Tuning a minibinder against a bacterial anti-sigma factor

A tyrosine, the only aromatic residue in a helical patch of leucines, alanines and charged side chains, is the landmark of this binding site. The target is a switch protein/serine kinase and anti-sigma factor (inhibitory sigma-B binding protein) from a Vulcanimicrobiota bacterium, possibly just one domain of it. Nothing here is measured in a lab: every structure and outcome is a computed prediction.

Target sequence: MMQAREVGAEIPEIEVRIPSRAEWVALARLTVATVAARMHFNVDEIADLKLAVAEACTNAIQHARESDEIVITCRIYDEGMQVTIRDFGVGTEAERIRSRDLGEPRVGGLGVYLIRALMDEVEYSVEADSGTVLTMFKRLGDSNR

Starting minibinder, 82 residues: SLKGKNFNKEEILELMKELEKIMKKIIKELQEAYAELDAAPYIDEAIMARIAELQKRFNPFAEDYHELLRRLKAIEAKEKQQ

The binder presents two helices and a loop. On helix 1, I27, L30, Q31, Y34 and D38 meet a stretch of target running from L118 and L114 past L51 to R29. Loop residue I43 rests on target A22 and E23. On helix 2, Q55 meets target E55, while F58, A62 and E63 gather around that tyrosine, target Y113. Each round mutates the parent sequence, meaning the best binder so far, and is compared with it.

Round 1. If we introduce Y34N+Q55H, should we expect the binder to improve? Result: No, expect a steep decline. On helix 1, Y34 packs against target R29, L51 and A54 and hydrogen-bonds to target E55 and T58; the small asparagine offers only a hydrogen bond to R29. H55 preserves the contact with target E55, but binder F58 loses target Y113. Removing the ring at 34 is the likelier cause.

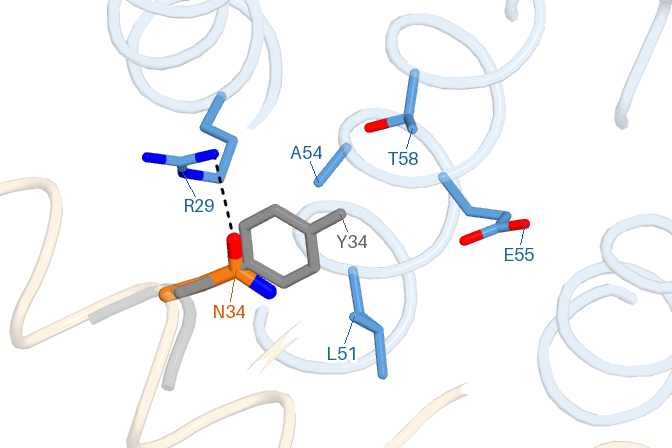
Y34N among target R29, L51, A54, E55 and T58, with the old side chain gray, the new one orange and target residues blue. Dashes in these pictures mark polar contacts in a single prediction; the description keeps to bonds found in a majority of the models.

Round 2. What happens to binding if we go with Q31W+F58M? Result: It is predicted to get much weaker. W31 retains the glutamine's contacts with target A47, D48 and L51, but M58 only grazes target Y113, where phenylalanine lay against both Y113 and L114. The binder shifts: its E20, M23 and I27 move onto Y113, while L30 leaves target L51 and L114, and I27 leaves target L118.

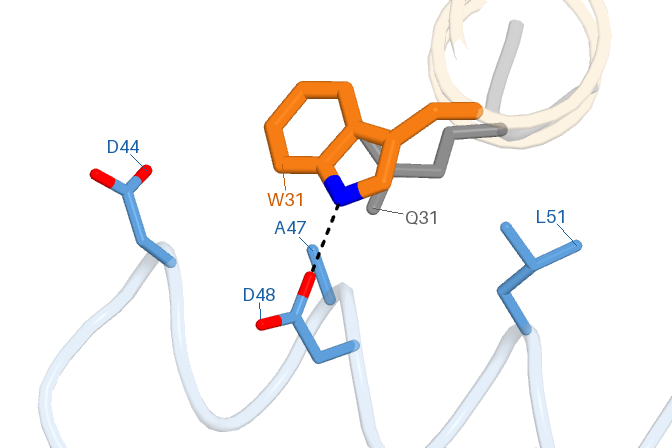
Q31W beside target D44, A47, D48 and L51.

Round 3. Suppose someone swaps in Q55R+F58L. Would that be an upgrade for binding? Result: No, a predicted downgrade. R55 turns a hydrogen bond with target E55 into a salt bridge. However, L58 reaches target L114 without Y113, and binder L30 loses L114. The thinner hydrophobic packing probably outweighs any benefit from the charge pair.

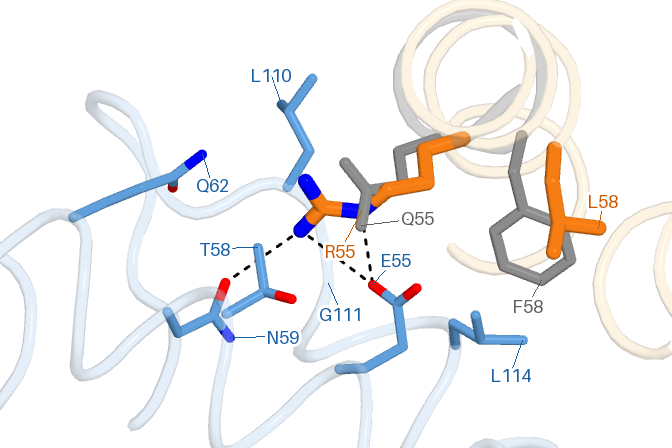
Q55R+F58L near target E55, T58, L110 and L114.

Round 4. If we introduce I43F+A62S, should we expect an improvement? Result: No, expect a decline. F43 in the loop still rests on target A22 and E23, and S62 on helix 2 still touches target Y113. Only binder E63 drops its contact with Y113, so the contacts explain little.

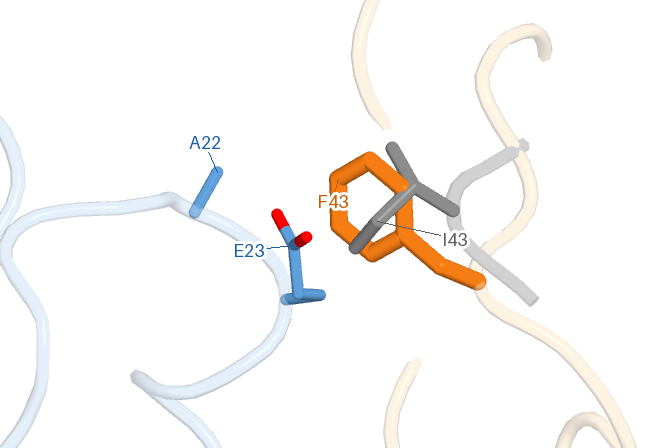
I43F next to target A22 and E23.

Round 5. What happens to binding with D38S+F58W? Result: It is predicted to weaken sharply, and no reliable bound arrangement emerges. Serine lacks the charge for D38's salt bridge with target R29, and tryptophan may be too bulky for F58's place against target Y113 and L114. Either could be responsible.

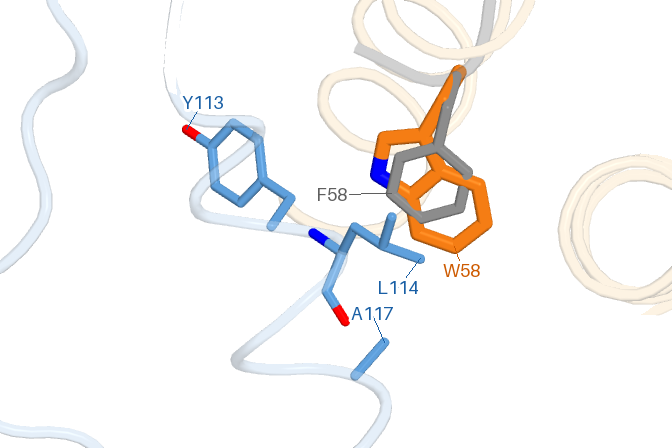
F58W with target Y113, L114 and A117.

Round 6. Would swapping in Q55D+E63F be an upgrade? Result: No, the prediction is more of a wash. D55 replaces a hydrogen bond with a negative charge close to target E55, and F63 only brushes target Y113, which the glutamate packed against. Both look unfavorable, so these two contacts may be dispensable. The parent sequence stays.

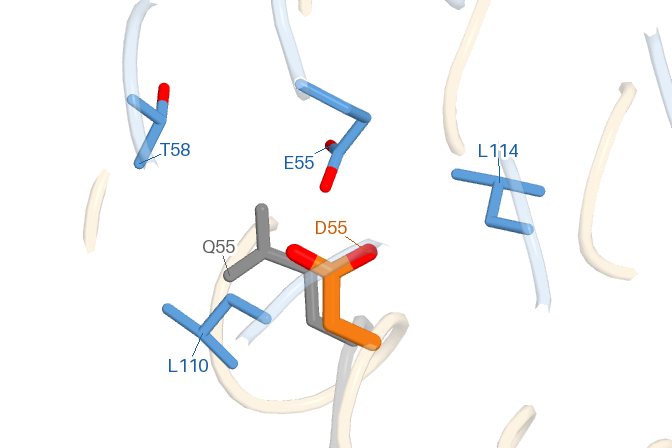
Q55D near target E55, T58, L110 and L114.

Round 7. If we introduce L30S+Y34L, should we expect a better binder? Result: No, expect a large decline, with no dependable placement on the target. L30 normally spans target L51 and L114, a greasy surface ill suited to serine. Leucine at 34 is hydrophobic but lacks tyrosine's reach and flat face, so helix 1 plausibly loses two supports at once.

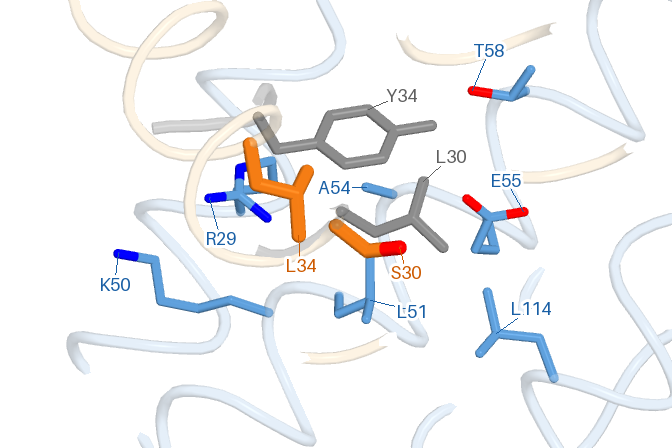
L30S+Y34L laid onto the parent's pose, with target R29, L51, A54, E55 and L114.

Round 8. What happens to binding if we go with Q31D+Y34M+D38E? Result: It is predicted to get far weaker, and the binding mode becomes uncertain. Q31 hydrogen-bonds to target D48, which would tend to repel an aspartate. Methionine removes the ring at 34, and glutamate lengthens the acid facing target R29. Their separate effects cannot be told apart.

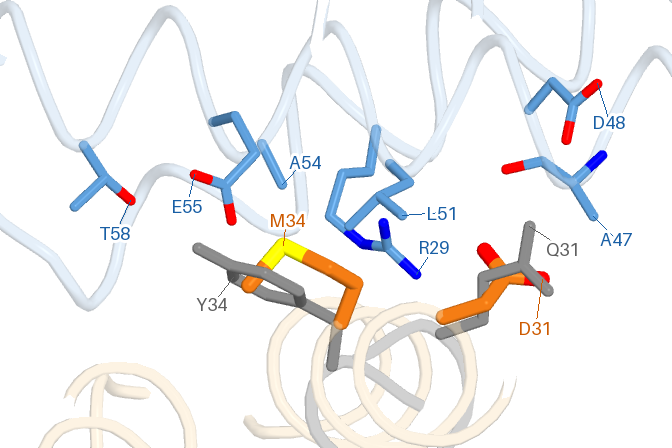
Q31D+Y34M laid onto the parent's pose, with target R29, A47, D48, L51 and A54.

Round 9. Suppose we swap in M23S+I27L+A62L. Is that an upgrade? Result: No, a major predicted downgrade, without a trustworthy pose. M23 on helix 1 has no stable target contact to lose. I27 fits against target L114 and L118, and A62 against target Y113, so a reshaped side chain at 27 or a larger one at 62 may disturb the fit.

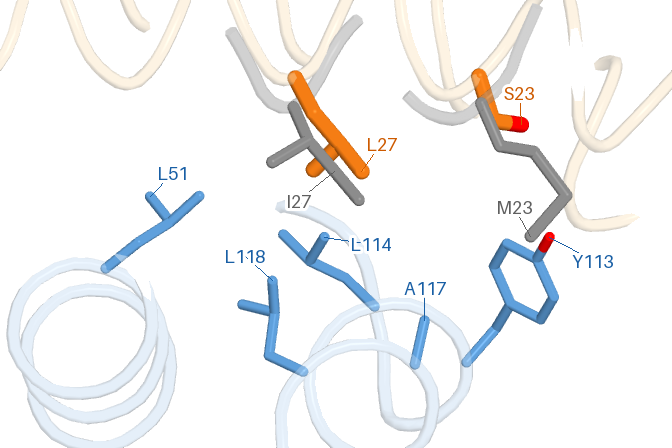
M23S+I27L near target L51, Y113, L114, A117 and L118.

Round 10. If we introduce D38K+F58T, should we expect the binder to improve? Result: No, expect a severe decline; the complex cannot be modelled with confidence. Lysine puts a positive charge where D38 paired with target R29. Threonine is probably too small to cover target Y113 and L114 as F58 does.

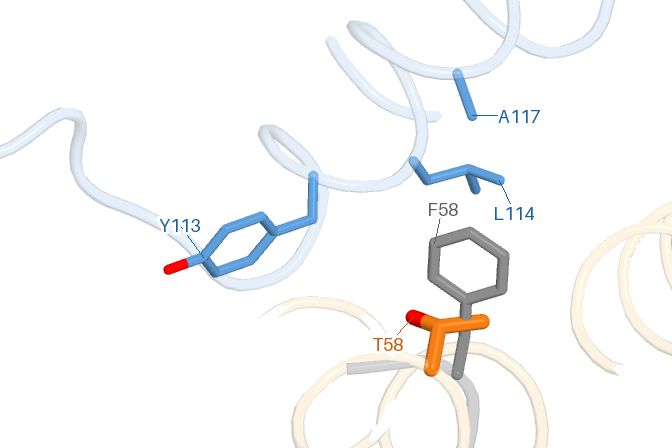
F58T laid onto the parent's pose, with target Y113, L114 and A117.

Round 11. What happens to binding with Y34W+H66Y? Result: It is predicted to improve. W34 gives up the hydrogen bonds to target E55 and T58, but packs on target R29 and A54 and newly reaches target V25. On helix 2, Y66 lies against target Y113 and R116, where histidine only skimmed Y113. Broader aromatic packing may help at either end. Both mutations enter the parent sequence.

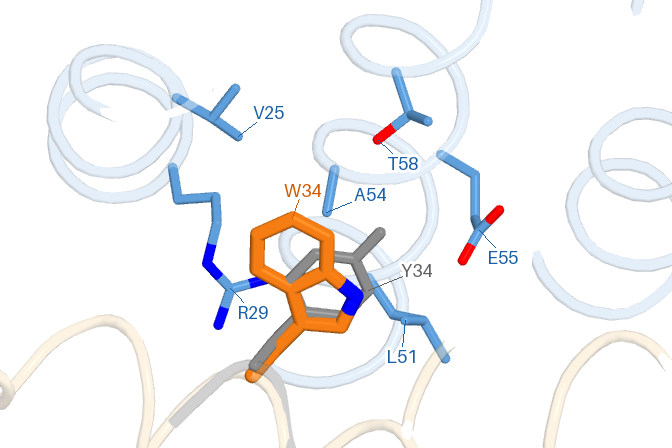
Y34W among target V25, R29, L51, A54, E55 and T58.

Round 12. Would swapping in I43Q+Q55V be an upgrade for binding? Result: No, a large predicted downgrade. The polar Q43 lets go of target A22 and E23. V55 cannot hydrogen-bond to target E55 and touches target M2 instead. The binder moves, and its I27 loses target L114, suggesting that one or both of the old residues help hold it in position.

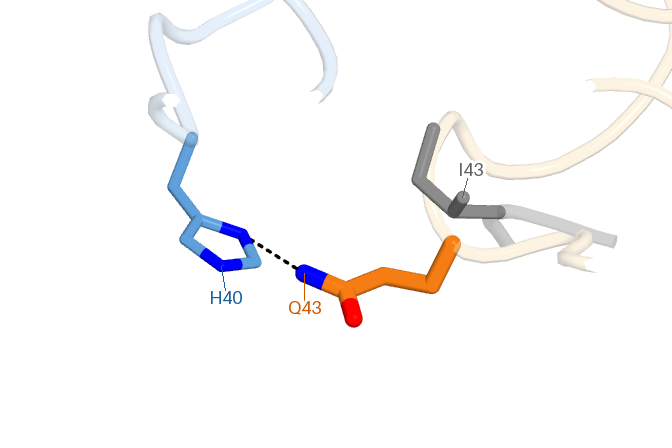
I43Q with target H40, the old binder laid onto the new pose.

Round 13. If we introduce Q31L+E63H, should we expect an improvement? Result: No, expect a steep drop, with no convincing pose. Leucine might still pack on target A47 and L51, but cannot supply Q31's hydrogen bond to target D48. Histidine replaces E63 beside target Y113. Since round 6 tolerates a change at 63, suspicion leans toward Q31L.

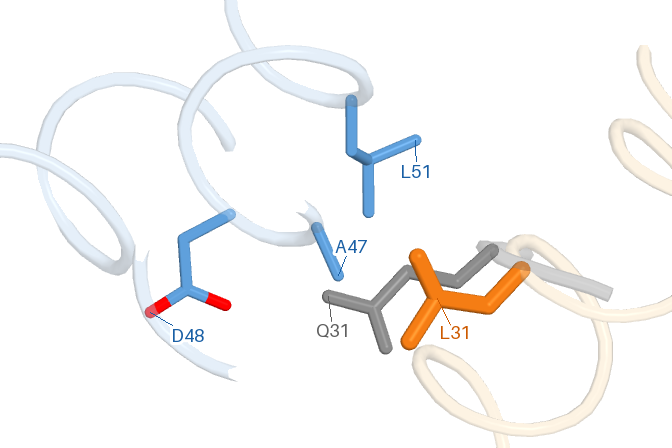
Q31L beside target A47, D48 and L51.

Round 14. What happens to binding if we go with M23L+D38S+E63N? Result: It is predicted to get much weaker. S38 reduces the salt bridge with target R29 to a hydrogen bond, L23 loses a faint touch on target A117, and N63 stays on target Y113. Elsewhere, binder I43 loses target A22 and binder Y66 loses target R116. The missing charge pair is a reasonable suspect.

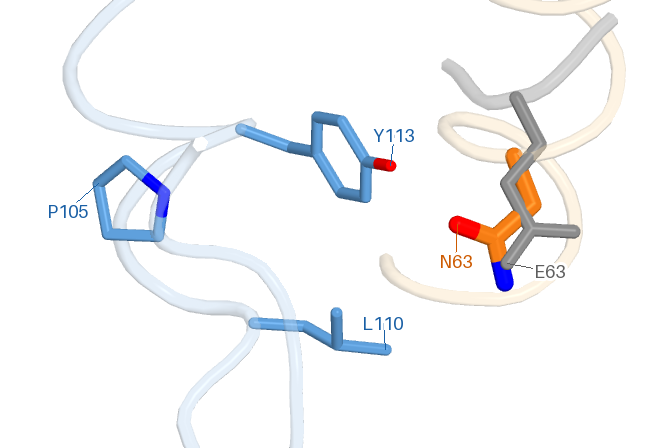
E63N near target P105, L110 and Y113.

Round 15. Suppose someone swaps in L30A+F58E+Y66Q. Is that an upgrade? Result: No, a heavy predicted downgrade that leaves the binder's position unresolved. The three original side chains together cover target L51, Y113, L114 and R116. Shrinking one and making the others charged or polar probably strips away too much hydrophobic contact.

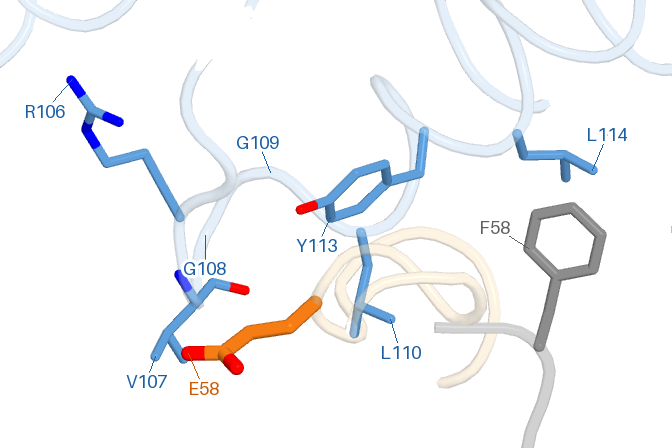
F58E laid onto the parent's pose, with target L110, Y113 and L114.

Round 16. If we introduce I43L+Q55K+K73R, should we expect the binder to improve? Result: Yes, improvement is expected. L43 keeps the loop on target A22 and E23, K55 forms a salt bridge with target E55, and binder Q31 gains a hydrogen bond to the backbone of target A47. Position 73 on helix 2 has no lasting target contact before or after. The salt bridge may contribute, though round 3 shows that one here guarantees nothing. All three mutations join the parent sequence.

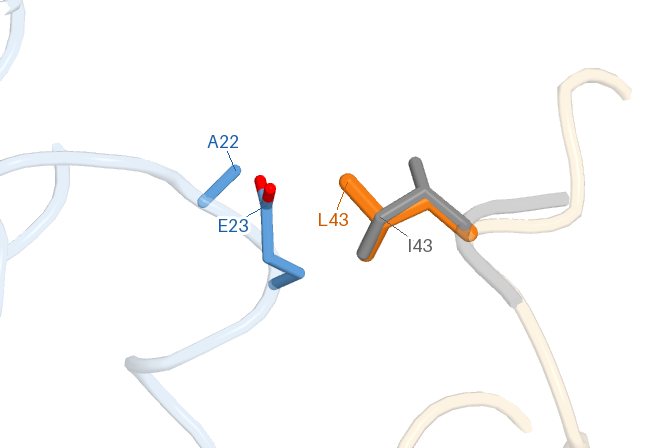
I43L next to target A22 and E23.

Round 17. What happens to binding with L30F+Y66F? Result: Nothing really; it is predicted to be roughly unchanged. F30 covers target L51 and L114 as leucine does. F66 touches target Y113, R116 and A117, whereas Y66 in this parent holds only Y113, but binder Q31 loses its bond to the target A47 backbone. Gains and losses may cancel, and the parent sequence stays.

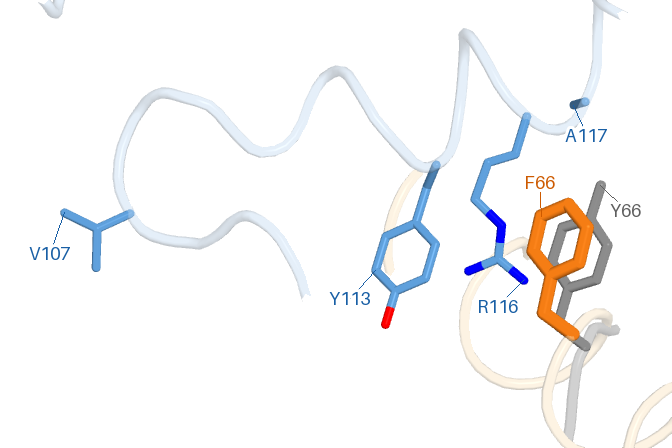
Y66F with target V107, Y113, R116 and A117.

Round 18. Would swapping in L30R+A35M+L43H be an upgrade? Result: No, a large predicted downgrade. R30 keeps target L51 and forms a salt bridge with target E55, but abandons target L114. M35 on helix 1 only grazes target R29, as alanine does, and H43 stays on target A22 and E23. Binder Q31 again loses its bond to the target A47 backbone. The new charge pair seems a poor trade for hydrophobic packing.

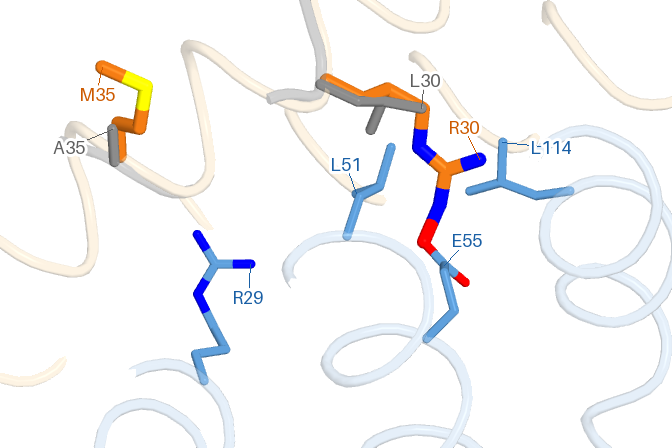
L30R+A35M near target R29, L51, E55 and L114.

Round 19. If we introduce L30R+D38S+F58M, should we expect a better binder? Result: No, expect a sharp decline, with no credible bound pose. Arginine puts charge against target L51 and L114, serine removes the salt bridge to target R29, and methionine takes the ring away from target Y113 and L114. Each has already appeared in a much weaker prediction, though never alone.

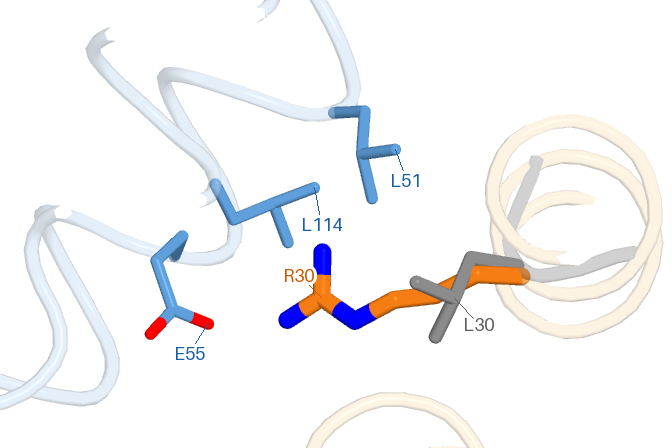
L30R laid onto the parent's pose, with target L51, E55 and L114.

The best design overall is the one from round 16, carrying Y34W+I43L+Q55K+H66Y+K73R. It is predicted to bind far better than the start, and its interface is modelled with confidence.

Final sequence: SLKGKNFNKEEILELMKELEKIMKKIIKELQEAWAELDAAPYLDEAIMARIAELKKRFNPFAEDYYELLRRLRAIEAKEKQQ

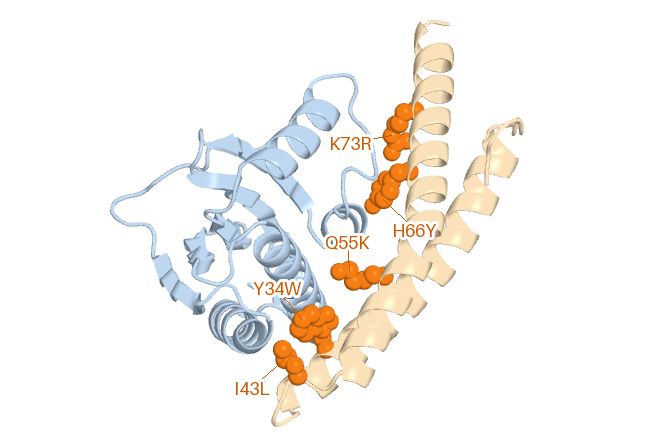
The final complex, with the target pale blue, the binder pale orange and side chains that differ from the start as orange spheres.

What does this target want? Because mutations always come in groups, each preference is an inference. The predictions favor a hydrophobic center over target L51, Y113, L114 and L118, supplied by binder I27, leucine or phenylalanine at 30, and phenylalanine at 58. They favor a large aromatic at 34, where the final tryptophan covers target V25, R29, L51 and A54. Beside target Y113, they favor keeping alanine at 62 and placing tyrosine or phenylalanine at 66.

Around that center, the predictions favor glutamine at 31 for hydrogen bonds to target D48 and the A47 backbone, aspartate at 38 to pair with target R29, and leucine or isoleucine at 43 against target A22 and E23. Lysine at 55 complements target E55, although the neutral outcome with aspartate suggests that this charge pair is optional.

The predictions argue against small or charged residues at 30, non-aromatic residues at 34, polar residues at 43, and giving up Q31 or D38. Every variant that replaces F58 fares worse, even with tryptophan, and neither variant that gains a salt bridge while losing hydrophobic packing comes out ahead.